# Substitutions in a minibinder against 5-formyltetrahydrofolate cyclo-ligase

The target was 5-formyltetrahydrofolate cyclo-ligase from Bacillota.

Target sequence: MNDSHFASNQAKEEKKVFRQEIKARWQALDDTYIKDASGMICDHIRQLPEYQKAKTVFCFVSMARELDTSSLLHAVLADGKTLVVPRVVAMGKMTLHPITALDSLKLSRFGIPEPMEDAPTIPPQNVDFTVVPCLSATLAGARLGRGGGFYDRFLASYTGDTALVCFHQLLSEKVPMDSWDVALPLVVTEEGVWRTQE

Starting binder: SEEEDKKVWEKVVEIRNELLELLEKSKGDKELFKKAKKLLLEAFKILEKWAPWADNEDEYWDMMEEVWEKVEEREEEFENQ

Predicted starting complex, target first:
Amino acid sequence: MNDSHFASNQAKEEKKVFRQEIKARWQALDDTYIKDASGMICDHIRQLPEYQKAKTVFCFVSMARELDTSSLLHAVLADGKTLVVPRVVAMGKMTLHPITALDSLKLSRFGIPEPMEDAPTIPPQNVDFTVVPCLSATLAGARLGRGGGFYDRFLASYTGDTALVCFHQLLSEKVPMDSWDVALPLVVTEEGVWRTQE
Amino acid sequence: SEEEDKKVWEKVVEIRNELLELLEKSKGDKELFKKAKKLLLEAFKILEKWAPWADNEDEYWDMMEEVWEKVEEREEEFENQ
Repeated sequence: MNDSHFASNQAKEEKKVFRQEIKARWQALDDTYIKDASGMICDHIRQLPEYQKAKTVFCFVSMARELDTSSLLHAVLADGKTLVVPRVVAMGKMTLHPITALDSLKLSRFGIPEPMEDAPTIPPQNVDFTVVPCLSATLAGARLGRGGGFYDRFLASYTGDTALVCFHQLLSEKVPMDSWDVALPLVVTEEGVWRTQE
Repeated sequence: SEEEDKKVWEKVVEIRNELLELLEKSKGDKELFKKAKKLLLEAFKILEKWAPWADNEDEYWDMMEEVWEKVEEREEEFENQ
């Protein structure tokens, strides 16, 4: 069940306005920048100790108008790790599916690549490292999510390592956050890696 | 693009309307209800990928949340048979 009804109306209005501003910045991005920056983010992730020690990596499968994860998905498999990808199964809820080859993903009825419906799942506690998407982030690890609460729900029970990925051109000085939102400790852009330590 | 966003919105509305019809017809019909659930999941997949680009993103999510609540009610009805 989605608990979004507890958020203040002011917080919802602030996020809505902010999201519109961020959408305009996304639409201004050059396609060559997106491709090059996505590849550099993949290279940065592969050099992280958190990634190198991870046996099981959860990463979203990108589509147009997203940070392109194709290089990282290939790299996870090439690095001999278990690649785990999501499947949407309810509002705000994903199941996690290990795959051994990218060509095992099938297009859904509406063209979205995903694991087979009957593919095995794993629980979030079996994931060592998660690549977390966003529309915008701060270098302190606050994130503006993509909507629907999918990663908020996942992260609530997840105890593994994360990399919050964001194009540097989409970073913000501030991101509106609800009182229960938690900043992530590791931010990766094409320009580098930022760690937020207590 | 603005025109692509408009087409996605129209498709989501069509899916919602089809879902409401399937849910009504699915009273006492588990196979038809299974069909409705699959269509709803396809709508969530569209929203997960495209809603950030829509001008009225909150309306998309609110619309599908309403349908999801009806699905949960129907599922409980089948479980309580």

All structures and effects on binding were computed rather than measured by experiment.

## 1. A51W and A54W

Binder Ala51 grazed target Lys23, to which Ala54 made a backbone hydrogen bond. One would expect this variant to bind more weakly than the starting design. It yielded no reliable complex, perhaps because one or both tryptophans lacked room.

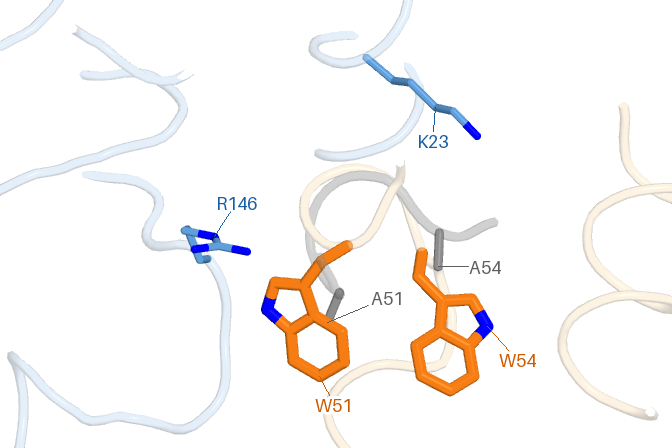
A51W and A54W near target Lys23 and Arg146, with old side chains gray, new ones orange and target residues blue. Here and below, any dashes link polar atoms that lie close in one sampled model; the description keeps to bonds found in a majority of the models.

## 2. S1N, E42K, P52W and W68L

Binder Ser1 brushed target Arg65, and Glu42 hydrogen-bonded to target Ser108 and the Arg109 backbone. Binder Pro52 lay against target Leu135 and Arg146, and Trp68 against target Ala90. This sequence was predicted to bind more loosely than the starting design. Its placement was uncertain. A lysine beside target Arg109 may have been repelled, but no single substitution could be blamed.

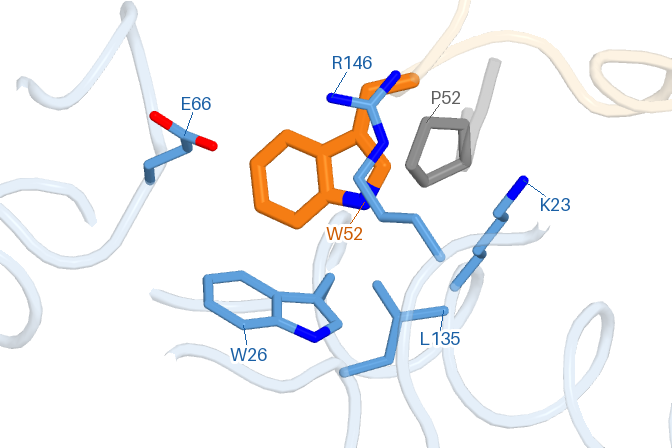
P52W among target Lys23, Trp26, Glu66, Leu135 and Arg146.

## 3. E48D

Binder Glu48, in the second helix, rested on target Val88 and Phe150, near the like-charged Glu66. E48D weakened predicted affinity. No dependable binding mode emerged, so it was unclear why the shorter acid fared poorly in this sequence.

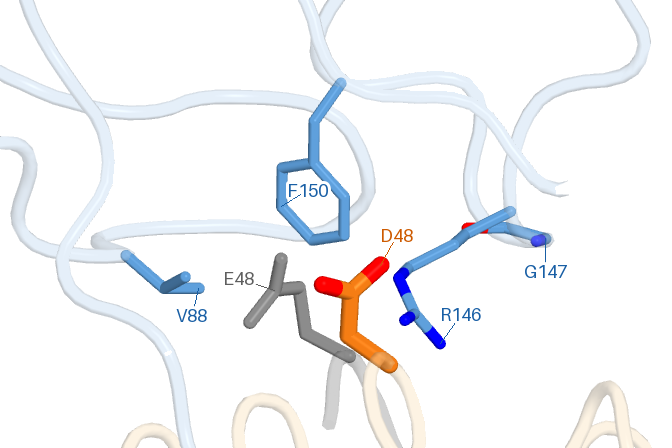
E48D near target Val88, Arg146, Gly147 and Phe150.

## 4. K45G and I46L

Binder Lys45 touched target Ile112 and formed a salt bridge with Glu114, but also sat near the positive Arg87. Binder Ile46 leaned on target Phe110. The pair was a computed gain for binding and was carried forward.

Gly45 only skimmed target Val88 and Ile112, while Leu46 kept the Phe110 contact. Binder Leu39 now reached target Arg109, and binder Glu42 no longer sat close to target Glu114. Relief of crowding and charge repulsion may have outweighed the lost salt bridge, though neither substitution was tested alone.

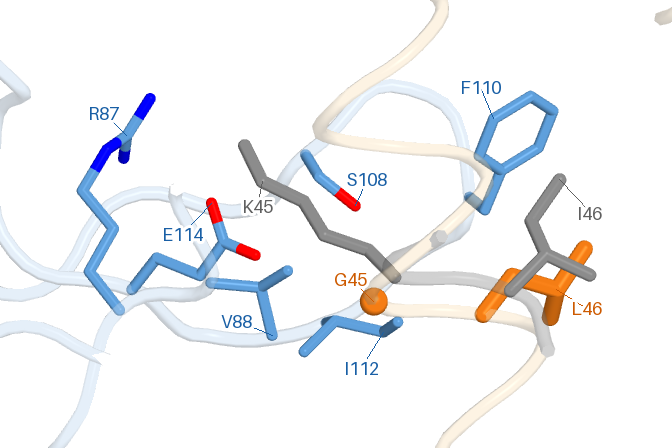
K45G and I46L near target Arg87, Val88, Ser108, Phe110, Ile112 and Glu114.

## 5. A43M, L46E, E48S and P52I

Binder Ala43 grazed target Phe110, and Leu46 packed against it. Binder Glu48 touched target Phe150, and Pro52 met target Leu135 and Arg146. Predicted binding placed this variant below the best design so far. It could not be positioned with confidence. Putting a charge against the nonpolar Phe110 ring was one plausible cost among the four substitutions.

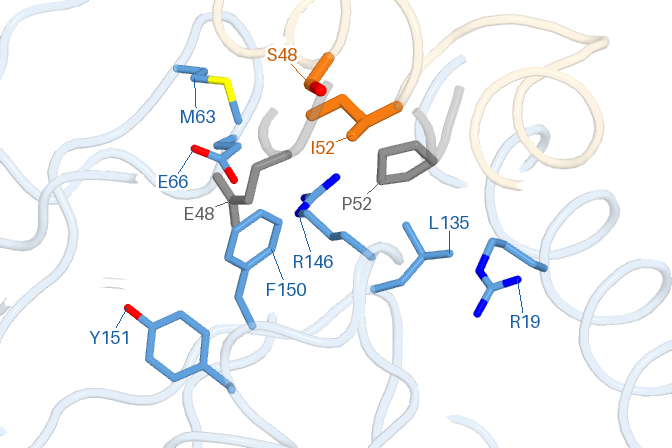
P52I and E48S near target Arg19, Met63, Glu66, Leu135, Arg146, Phe150 and Tyr151.

## 6. W50N

Binder Trp50, late in the second helix, had no consistent target contact at this stage. One would expect the W50N variant to bind more weakly than the best design so far. Asn50 just reached target Arg65, and the contacts did not explain the decline. Asparagine, a poor helix former, may have supported the binder's fold less well.

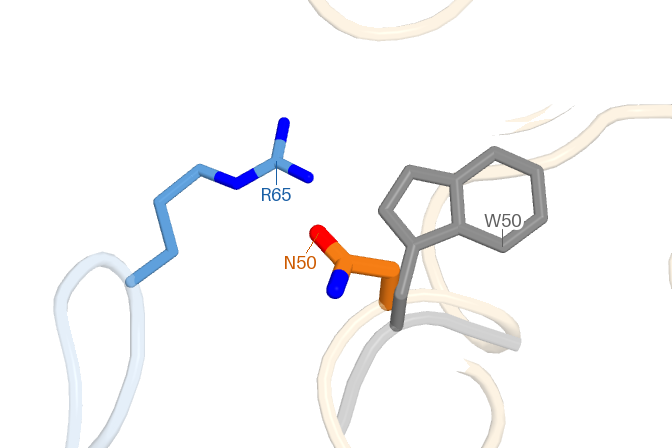
W50N beside target Arg65.

## 7. W53I

Binder Trp53, at the end of the second helix, lay against target Trp26 and Arg65. The sequence containing W53I was predicted to bind more tightly and became the best design so far.

Ile53 only brushed target Gln27 and Arg65. Contacts around target Arg146 also shifted: binder Glu48 now packed against it, while Pro52 lost its contact and Lys49 its backbone hydrogen bond. The smaller side chain may have let the helix settle more comfortably.

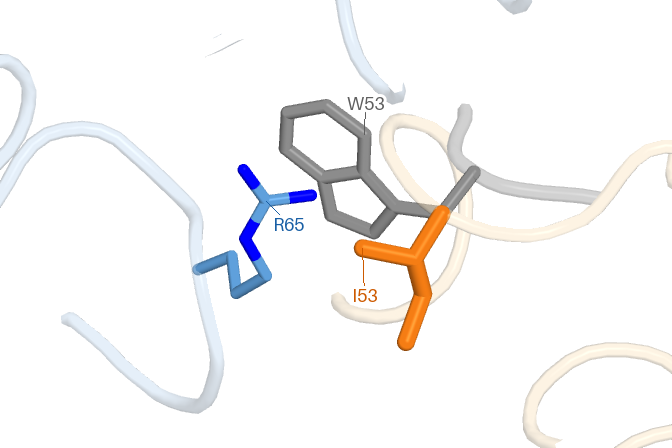
W53I beside target Arg65, with the two binders superimposed.

## 8. I15L

Binder Ile15, in the first helix, touched target Phe110. I15L left predicted affinity about as it was, and Ile15 stayed. Leucine made the same contact, suggesting that either nonpolar isomer could cover this side of the ring.

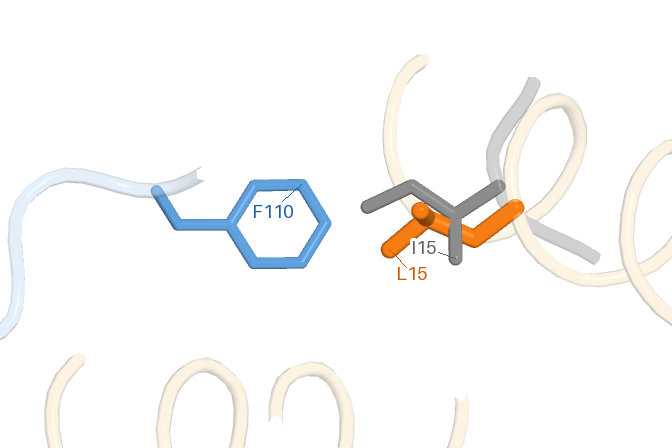
I15L beside target Phe110.

## 9. G45R and P52H

Binder Gly45 skimmed target Val88 and Ile112, and Pro52 rested on target Trp26 and Leu135. Together, the substitutions were a large predicted loss for binding. No trustworthy complex was obtained. Arginine restored a long, positive side chain where lysine had sat near target Arg87, a possible cause that this pair could not establish.

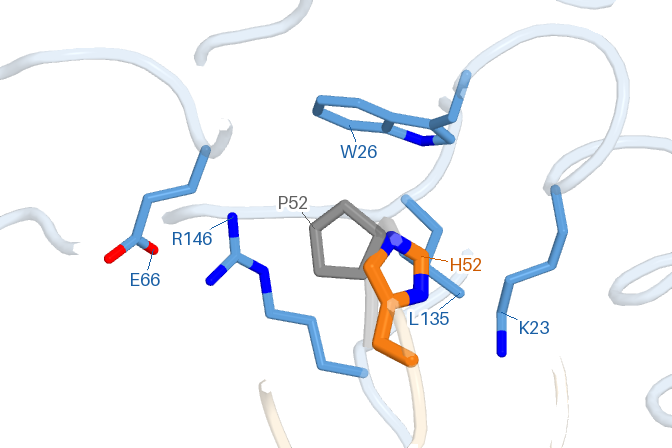
P52H near target Lys23, Trp26, Glu66, Leu135 and Arg146, with the two binders superimposed.

## 10. N17D, L39Y, E48D and P52H

Binder Asn17 had no lasting target contact, and Leu39 lay on target Arg109 and Phe110. Binder Glu48 formed a salt bridge with target Arg146 and touched Phe150, while Pro52 met target Trp26 and Leu135. Computed binding placed this variant above the best design so far, and all four substitutions were kept.

Asp17 made no steady contact, Tyr39 and Asp48 preserved their predecessors' partners, and His52 retained only target Trp26. Binder Glu42 replaced Glu18 in a salt bridge with target Arg109, which may have helped, but credit could not be divided. E48D and P52H had both appeared in unsuccessful variants, so the surrounding sequence apparently mattered.

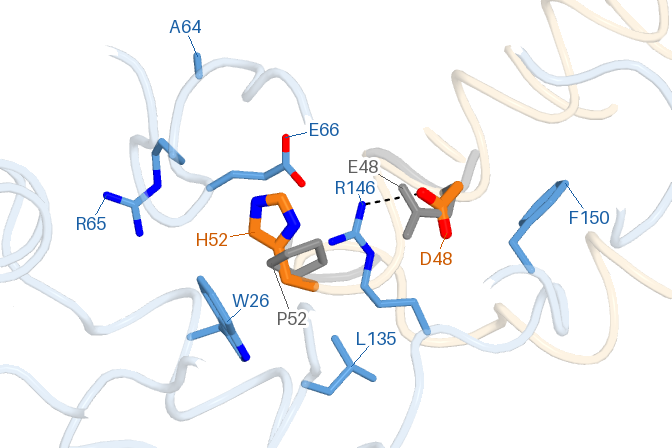
P52H and E48D near target Trp26, Ala64, Arg65, Glu66, Leu135, Arg146 and Phe150.

## 11. Y39I

Binder Tyr39 spanned target Arg109 and Phe110. One would expect the Y39I variant to bind more weakly than the best design so far. Ile39 touched only Arg109, whose salt bridge reverted from binder Glu42 to Glu18, while binder Lys11 picked up a contact with target Phe110. Tyrosine's broad ring probably covered this loop better than the shorter, branched isoleucine.

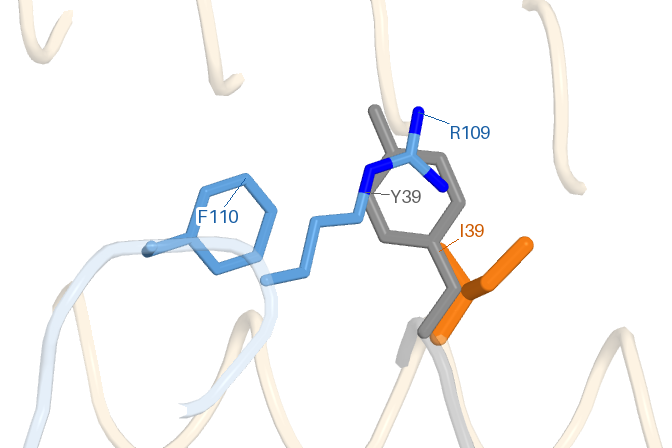
Y39I beside target Arg109 and Phe110.

## 12. A54I

Binder Ala54, in the loop after the second helix, made a backbone hydrogen bond to target Lys23. The sequence containing A54I was predicted to bind more tightly and was carried forward. Ile54 made only light contact with Lys23, without that hydrogen bond, so the contacts did not account for the gain.

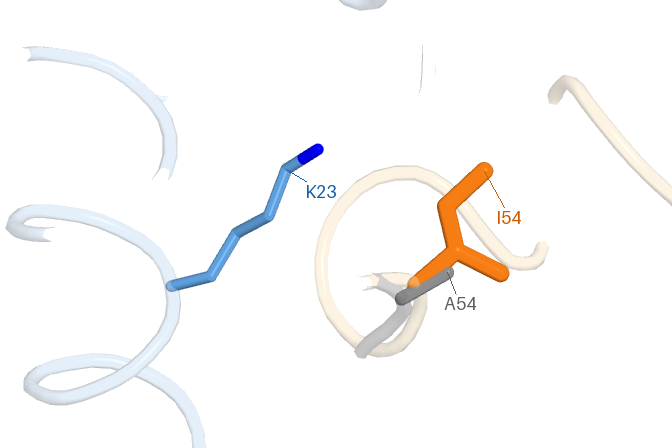
A54I beside target Lys23.

## 13. Y60L

Binder Tyr60, in the third helix, made no regular contact with the target. Y60L weakened predicted affinity. Leu60 also stayed clear of the target, but binder Glu57 stopped packing against target Arg19. The tyrosine may have helped indirectly by positioning its neighbors.

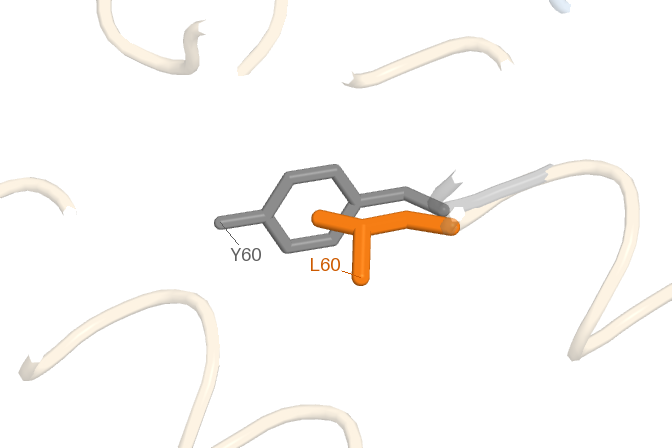
Y60L, with no target residue close enough to be drawn.

## 14. H52P

Binder His52 rested on target Trp26. H52P was roughly binding-neutral in the prediction, and histidine was retained. Proline touched target Trp26 and regained Leu135 without clear benefit. This suggested that P52H had contributed little to the gain in variant 10, and pointed toward G45R as the main problem in variant 9.

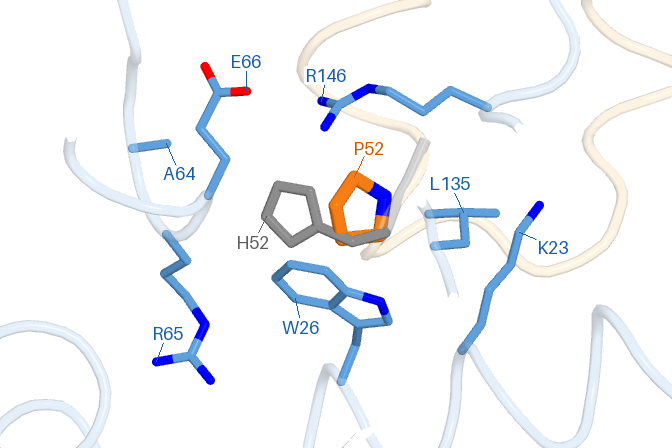
H52P near target Lys23, Trp26, Ala64, Arg65, Glu66, Leu135 and Arg146.

## 15. W61Y

Binder Trp61, in the third helix, covered target Met91, Gly147, Gly148 and Phe150. Predicted binding placed W61Y below the best design so far. Tyr61 kept the first three contacts but lost Phe150, and a new backbone hydrogen bond between binder Asp48 and target Arg146 did not compensate. The larger tryptophan ring probably fitted better across the surface left open by the two glycines.

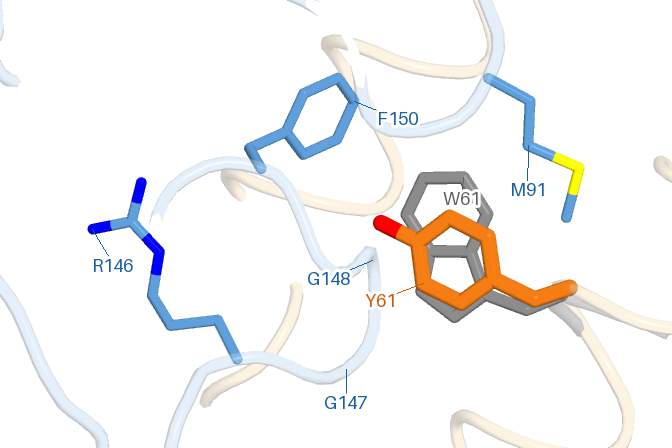
W61Y near target Met91, Arg146, Gly147, Gly148 and Phe150.

## The final design and the target's preferences

Variant 12 was the best overall, carrying N17D, L39Y, K45G, I46L, E48D, P52H, W53I and A54I. Its interface was modelled with confidence, and its predicted binding was far better than that of the starting design.

Final binder: SEEEDKKVWEKVVEIRDELLELLEKSKGDKELFKKAKKYLLEAFGLLDKWAHIIDNEDEYWDMMEEVWEKVEEREEEFENQ

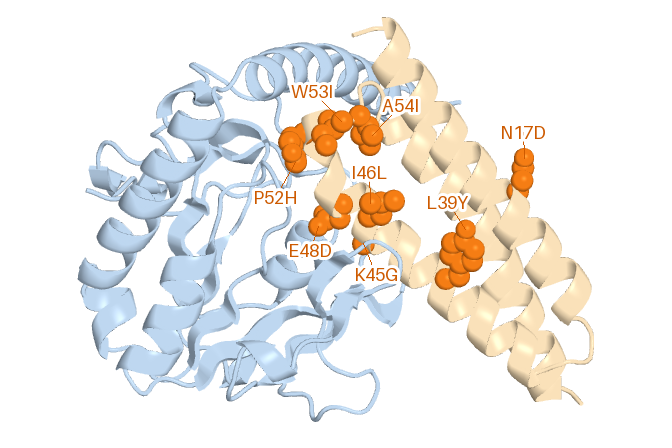
The final complex, with the target pale blue, the binder pale orange and side chains that differ from the start as orange spheres.

The predictions favored nonpolar cover for two target patches. Around target Arg109 and Phe110, this came from binder Tyr39, Leu46 and either isoleucine or leucine at 15. From target Val88 to Met91, it came from binder Leu41, Phe44 and Trp68, none tested individually, and from Trp61, which also reached target Phe150.

Complementary charges completed the modelled interface. Binder Glu42, Asp48 and Glu57 paired with target Arg109, Arg146 and Arg19, respectively, and binder Lys49 with target Glu66. Near target Trp26, Leu135 and Lys23, the predictions favored isoleucine at binder positions 53 and 54 and accepted histidine or proline at 52.

They argued against replacing the binder's aromatic residues with smaller ones at 39, 50, 60 and 61, even where these scarcely met the target. Less certainly, because the substitutions came in groups, they favored glycine over a long positive side chain at 45, and disfavored lysine at 42, an acid at 46 and tryptophan at 51, 52 or 54.